The target is malonate decarboxylase acyl carrier protein: MEILNFEFPSSKVKARRAHVGVVGSGDLEILMEPSVDGETRVTIQTSVTGFVDTWKAVIERFLQQHPEAANIEIHDFGATPGTVALRLQQAVEVSKS

The starting design is a 63-residue minibinder: GPPNADLTAPATPEETKSFIKYVKKNLGFDPTDPKQIAKMTHKEWAKLTPEQKRAYLDILDKL

This is the structural model for those sequences.
Amino acid sequence: MEILNFEFPSSKVKARRAHVGVVGSGDLEILMEPSVDGETRVTIQTSVTGFVDTWKAVIERFLQQHPEAANIEIHDFGATPGTVALRLQQAVEVSKS
Amino acid sequence: GPPNADLTAPATPEETKSFIKYVKKNLGFDPTDPKQIAKMTHKEWAKLTPEQKRAYLDILDKL
């Protein structure tokens, strides 16, 4: 098990809340909440070690497209990069509802 | 390039075309189909070159 923490600057617009995904092998759970202090914080608890650079790349790409201020918690149970990206996009879609 | 090449940089159109052919031929799925793109396994991901990884991530960005 590995815990990763990233901090990024954000826009002034606050992200909206979303909770997506499932606890299950090869998948992940994402909780996204508005951040109030002008920073985006991403915490990742993952069952798979050694993918720090991959996590950082997927998250940075996501935040470049969605710079709203957010606290993002990810609980990963061995998702591949493709599944991570799909769940992040799902969180965006849910937050718009 | 080096193992830590910037994965946030975009792929070229040529790299993307080559990647799509590679996945269809060697991995057996169409990475441009939203229903198939997540079929890539950890083992398959680990074998990709940095250029291929960037191409995959570029396609994912457009979903």
């Amino acid at each position: 098990m590995e815990i990763l923490n990233f901090e990024f600057p954000s826009s002034k617009v606050k992200a909206r809340r979303a909770h997506v995904g499932v606890v299950g092998s090869g998948d992940l759970e994402i909780l996204m909440e508005p951040s109030v202090d002008g920073e985006t914080r991403v915490t990742i608890q993952t069952s798979v070690t050694g993918f720090v650079d991959t996590w950082k790349a997927v998250i940075e790409r996501f935040l470049q497209q969605h710079p709203e201020a957010a606290n993002i918690e990810i609980h990963d149970f061995g998702a591949t990069p493709g599944t991570v990206a799909l769940r992040l996009q799902q969180a965006v879609e849910v937050s718009k509802s | 390039g080096p193992p830590n090449a910037d994965l946030t940089a975009p792929a070229t159109p040529e790299e993307t075309k080559s990647f799509i052919k590679y996945v269809k031929k060697n991995l057996g799925f169409d990475p441009t189909d939203p229903k198939q793109i997540a079929k890539m396994t950890h083992k398959e991901w680990a074998k990709l070159t940095p250029e291929q990884k960037r191409a995959y991530l570029d396609i994912l960005d457009k979903l």

The site combines a largely uncharged patch, target Phe51 and Ala79 through Leu86, with a target helix bearing Thr54, Ala57 and the charged Glu60 and Arg61. All structures and binding effects here are computed estimates, untested by experiment. Residues belong to the binder unless marked as the target's.

## Step 1: L57Q

Q: Leu57, in helix 3, lies against target Arg61. With L57Q, is predicted binding increased, decreased or unchanged?

A: Greatly decreased. No reliable bound arrangement emerges. Leucine probably covers the hydrocarbon stem of the arginine, a job that suits polar glutamine poorly.

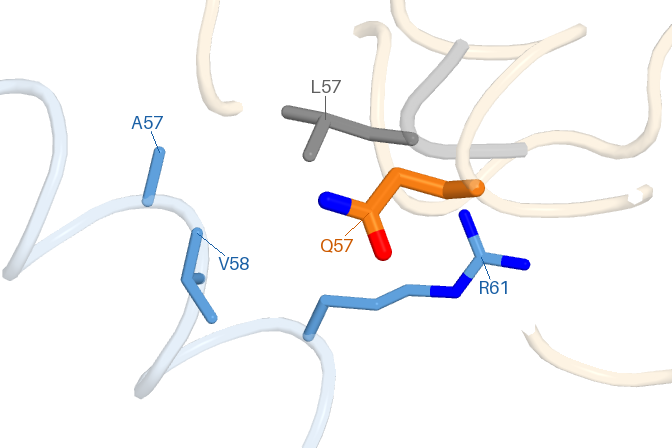
L57Q is shown with the old side chain gray, the new one orange, and target Ala57, Val58 and Arg61 blue. Only one of the repeated predictions is pictured each time, with dashes for its possible hydrogen bonds; a bond that most other predictions lack is treated as absent in the text.

## Step 2: A38S and R54E

Q: Loop residue Ala38 grazes target Thr80, Gly82, Thr83 and Leu86, while Arg54 in helix 3 brushes target Arg61. Is binding weaker or stronger with A38S and R54E?

A: Much weaker, by prediction. The Ser38 backbone hydrogen-bonds to target Thr80, but His42 loses its bond to target Gly78. Neither substitution can be blamed alone.

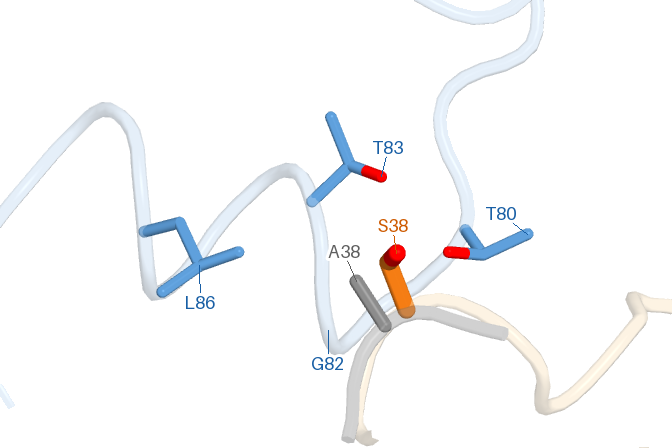
A38S is shown with target Thr80, Gly82, Thr83 and Leu86.

## Step 3: A5V

Q: Ala5, in a loop, makes no lasting target contact. Is A5V worth pursuing?

A: No, it is predicted to bind worse. Valine makes no lasting contact either, and the contacts leave the loss unexplained.

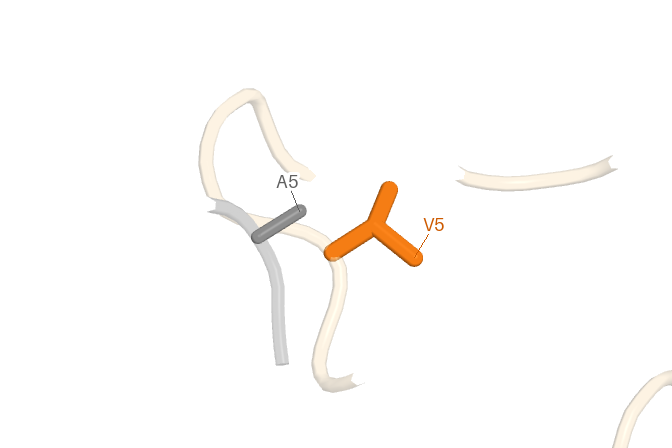
A5V is shown with no target residue near enough to draw.

## Step 4: L57R

Q: Back to Leu57, resting on target Arg61: does L57R make the design bind better?

A: No, predicted binding falls sharply, with no dependable placement on the target. Two neighboring positive charges may repel where leucine offers a nonpolar surface.

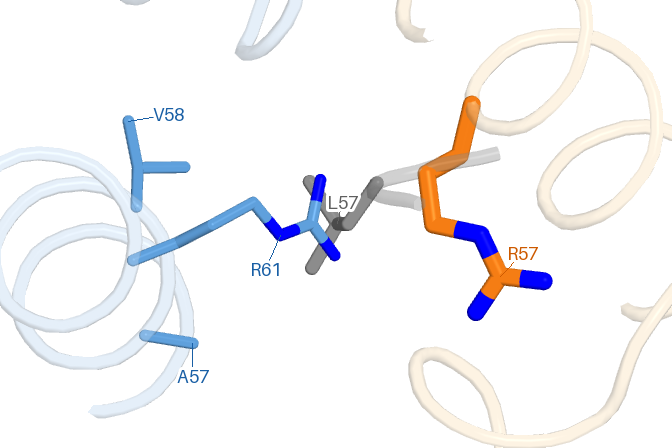
L57R is shown with target Ala57, Val58 and Arg61.

## Step 5: I37V

Q: Loop residue Ile37 has no consistent target contact. Can you tell whether I37V improves or worsens binding?

A: It improves predicted binding and is carried forward. The smaller valine only grazes target Leu86, too little to explain the gain.

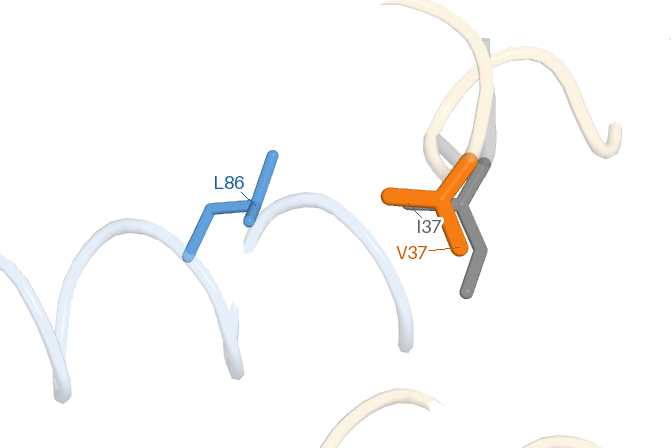
I37V is shown with target Leu86.

## Step 6: H42F

Q: His42, in helix 2, touches target Thr80 and hydrogen-bonds to the backbone of target Gly78. Does H42F leave binding increased, decreased or unchanged?

A: Decreased in the prediction, relative to the best design so far. Phenylalanine meets target Phe51, Thr54, Ala79, Thr80 and Pro81, but Ala38 and Tyr56 both lose target Gly82. In this setting, fitting the ring may cost more than it gains.

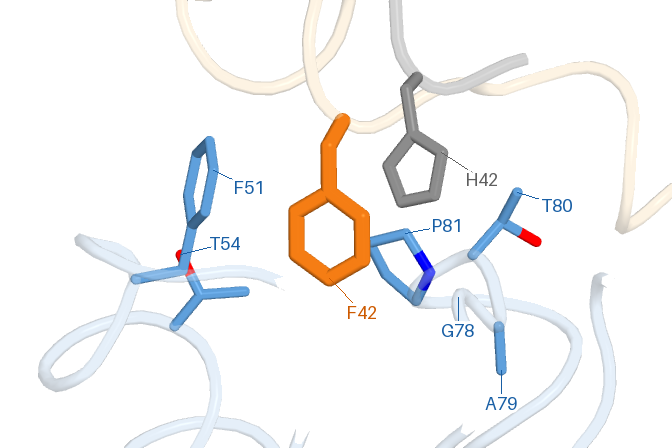
H42F is shown with target Phe51, Thr54 and Gly78 through Pro81.

## Step 7: P10Y

Q: Loop residue Pro10 just reaches target Arg61. Weaker or stronger with P10Y?

A: Weaker, as modeled, although tyrosine hydrogen-bonds to target Gln64. Proline's rigidity may help shape this loop.

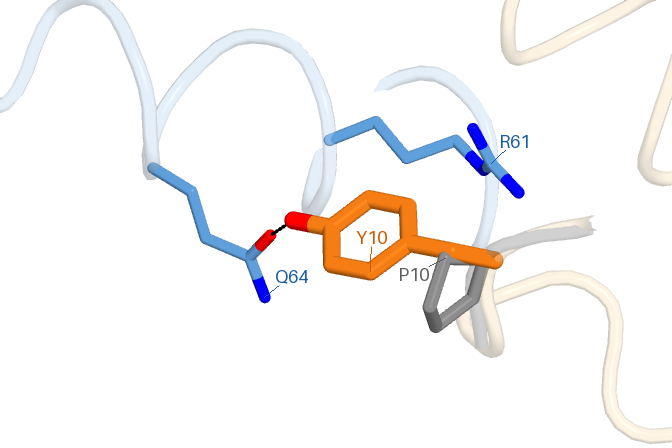
P10Y is shown with target Arg61 and Gln64.

## Step 8: W45Y and T49S

Q: Trp45, in helix 2, rests on target Thr54 and Pro81; loop residue Thr49 has no lasting target contact. Is W45Y with T49S worth pursuing?

A: Not for binding, which is predicted to stay about level, so neither is kept. Tyrosine retains both contacts, adds target Phe51 and hydrogen-bonds to target Thr54. Losses at target Gly78 and Gly82 may offset this.

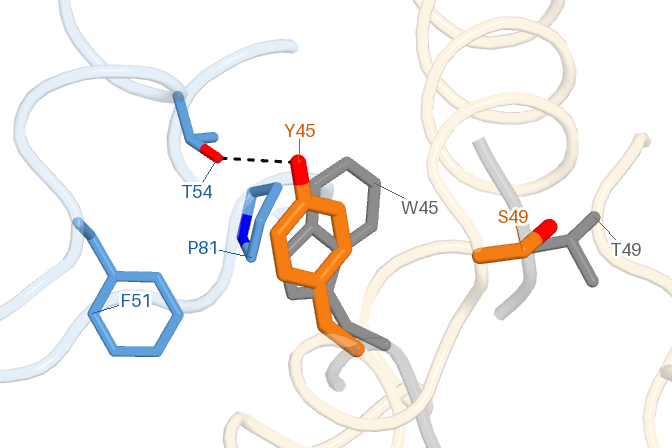
W45Y and T49S are shown with target Phe51, Thr54 and Pro81.

## Step 9: P34S and L60V

Q: Loop residue Pro34 brushes target Leu86, and Leu60 in helix 3 covers target Gly82 and Ala85. Do P34S and L60V help binding?

A: No, predicted binding drops. Valine adds target Leu86, but the binder shifts and Ala9 loses its backbone hydrogen bond to target Arg61. Either substitution could be responsible.

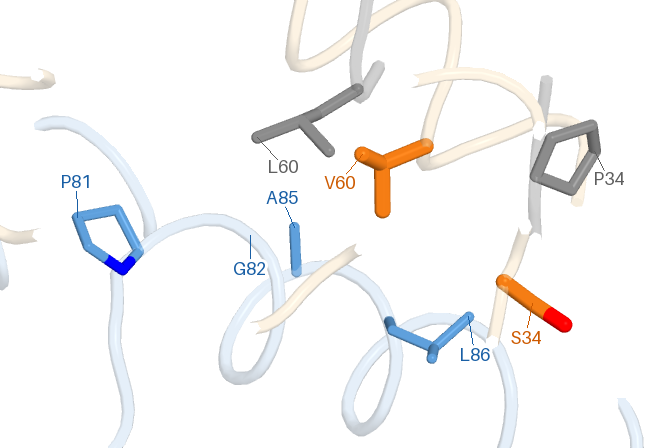
L60V and P34S are shown with target Pro81, Gly82, Ala85 and Leu86.

## Step 10: T8E

Q: Loop residue Thr8 sits against target Ala57 and Glu60. Does T8E improve or worsen binding?

A: It worsens predicted binding. The new carboxylate lies near target Glu60, and the two negative charges probably repel.

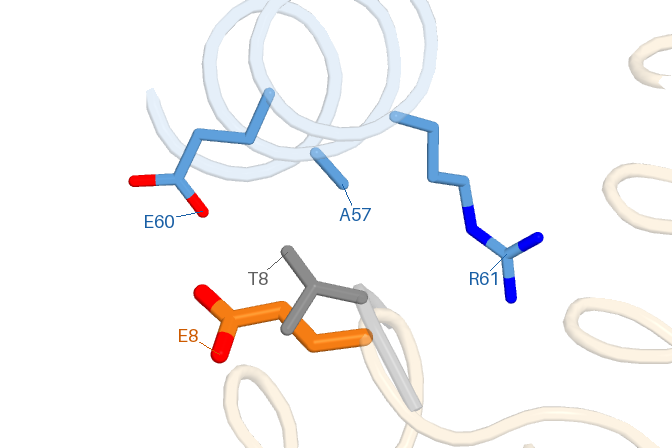
T8E is shown with target Ala57, Glu60 and Arg61.

## Step 11: L7I

Q: The backbone of loop residue Leu7 hydrogen-bonds to target Arg61. Is binding increased, decreased or unchanged by L7I?

A: Predicted binding is decreased. Isoleucine keeps that bond and touches target Ala57, but Thr8 loses target Glu60 and Asp61 loses its backbone bond to target Gln65. Branching nearer the backbone may disturb the loop.

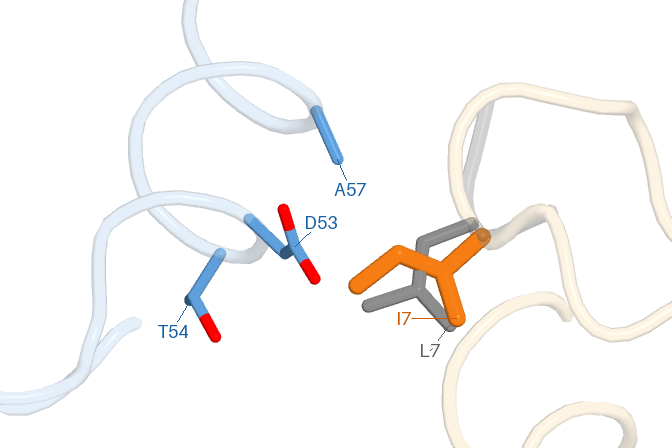
L7I is shown with target Asp53, Thr54 and Ala57.

## Step 12: T8S

Q: Consider Thr8 again, against target Ala57 and Glu60. Weaker or stronger with T8S?

A: Neither, by prediction, so threonine stays. Serine hydrogen-bonds to target Glu60, perhaps compensating for the lost methyl group's packing.

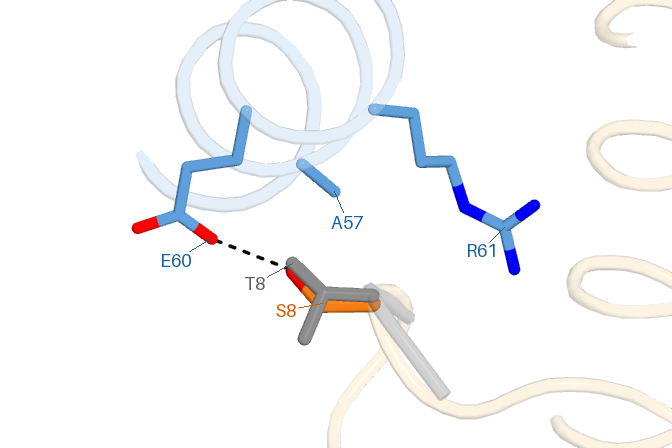
T8S is shown with target Ala57, Glu60 and Arg61.

## Step 13: L60F

Q: Leu60 covers target Gly82 and Ala85. Is L60F worth pursuing?

A: No, it is expected to bind worse. The ring adds target Pro81, while Ala38 loses target Gly82 and His42 its bond to target Gly78. The extra bulk may displace neighboring contacts.

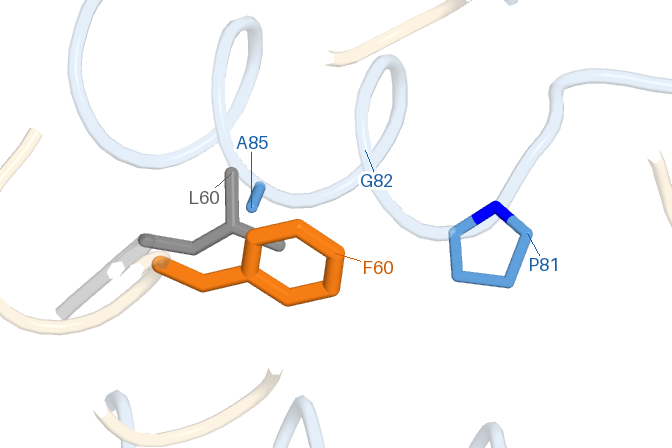
L60F is shown with target Pro81, Gly82 and Ala85.

## Step 14: A38D and W45F

Q: Ala38 now rests on target Gly82 and Leu86, and Trp45 on target Thr54 and Pro81. Do A38D and W45F make the design bind better?

A: Yes, predicted binding rises, and both join the best design so far. Aspartate skims target Thr80 and Thr83, while phenylalanine keeps tryptophan's partners. Val37 gains a backbone hydrogen bond to target Thr80 and contact with target Gly82. The loop may sit better, but the credit belongs to the pair.

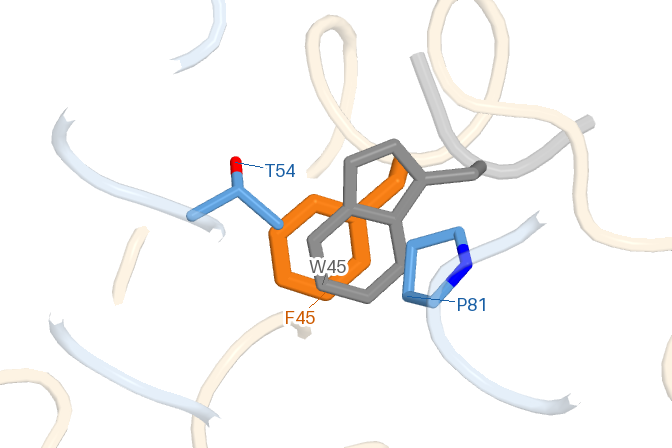
W45F is shown with target Thr54 and Pro81.

## Step 15: L57D

Q: Leu57 still lies against target Arg61. Can you tell whether L57D improves or worsens binding?

A: It greatly worsens predicted binding, leaving no convincing complex. Aspartate could in principle pair with arginine, but nonpolar packing appears to matter more here.

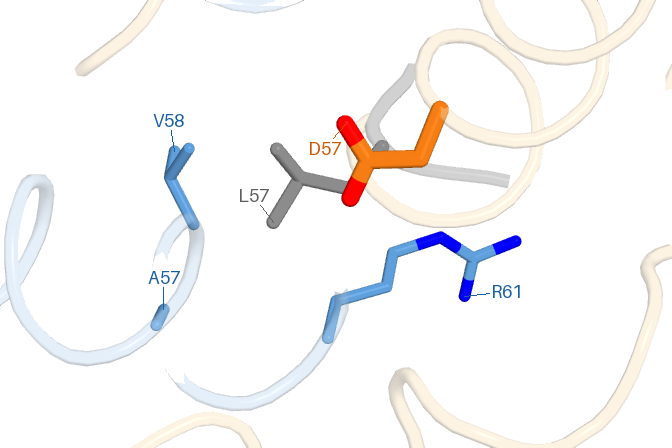
L57D is shown with target Ala57, Val58 and Arg61.

## Step 16: V37R

Q: Val37 touches target Gly82, Thr83 and Leu86, and its backbone bonds to target Thr80. With V37R, is binding increased, decreased or unchanged?

A: Greatly decreased, as computed. Arginine keeps target Gly82 and Leu86 but loses the other contacts, and Ala9 loses its bond to target Arg61. A long, charged side chain probably fits this uncharged surface poorly.

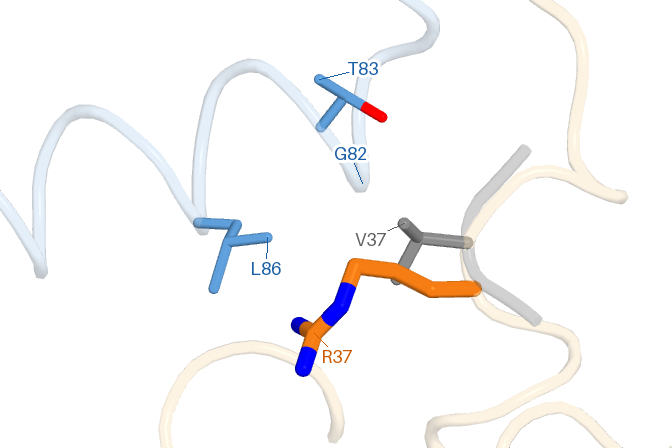
V37R is shown with target Gly82, Thr83 and Leu86.

## Step 17: H42F

Q: His42 now touches target Phe51 and Pro81 and hydrogen-bonds to the backbone of target Ala79. Weaker or stronger with H42F?

A: Stronger, by prediction, and it is carried forward. The ring nestles among target Phe51, Thr54, Trp55, Ala79, Thr80, Pro81 and Val84. In step 6 the same substitution fares worse and misses target Trp55 and Val84. A38D and W45F together may let it reach deeper into this hydrophobic patch.

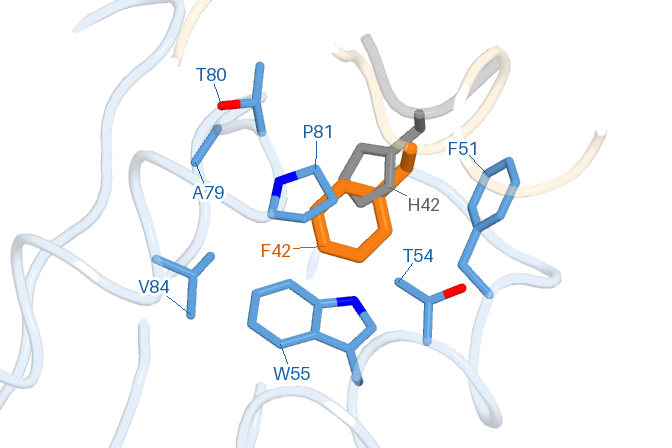
H42F is shown with target Phe51, Thr54, Trp55, Ala79, Thr80, Pro81 and Val84.

## Step 18: F45M

Q: Phe45 rests on target Thr54 and Pro81. Is F45M worth pursuing?

A: Not for binding; the prediction is about the same, and phenylalanine stays. Methionine meets the same partners, suggesting that an aromatic ring is optional here.

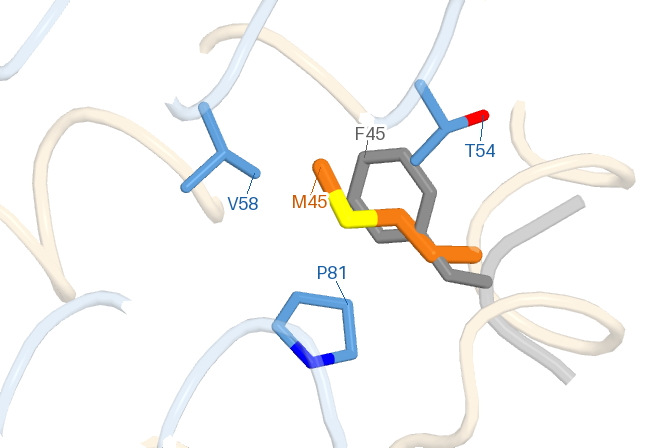
F45M is shown with target Thr54, Val58 and Pro81.

## What this target wants

The best design overall carries I37V, A38D, H42F and W45F, and is predicted to bind far better than the start: GPPNADLTAPATPEETKSFIKYVKKNLGFDPTDPKQVDKMTFKEFAKLTPEQKRAYLDILDKL

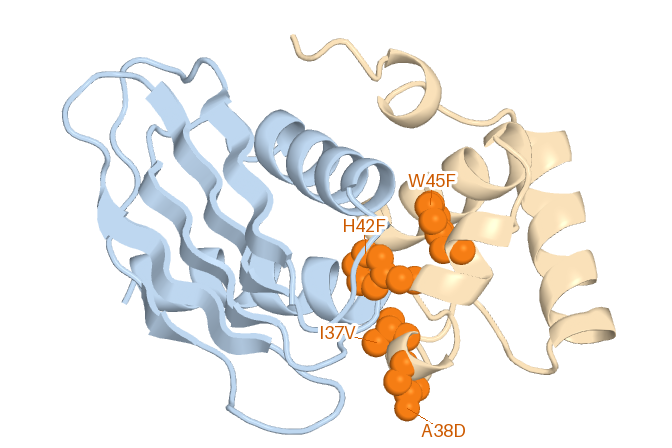
The final complex shows the target in pale blue, the binder in pale orange and the substituted side chains as orange spheres.

On the uncharged patch, the predictions favor nonpolar side chains of fitting size: compact valine at binder position 37, phenylalanine or methionine at 45, and leucine at 60. They favor phenylalanine at 42 once Asp38 and Phe45 are present.

Around target Arg61, they favor keeping Leu57, accompanied by salt bridges from Asp58 and Asp61 and backbone hydrogen bonds from Leu7 and Ala9. Binder position 8 suits a small hydroxyl side chain, and position 10 does better with proline than tyrosine.

They disfavor polar or charged replacements for Leu57, arginine at binder position 37, an aromatic ring at 60, and a negative charge at 8, beside target Glu60.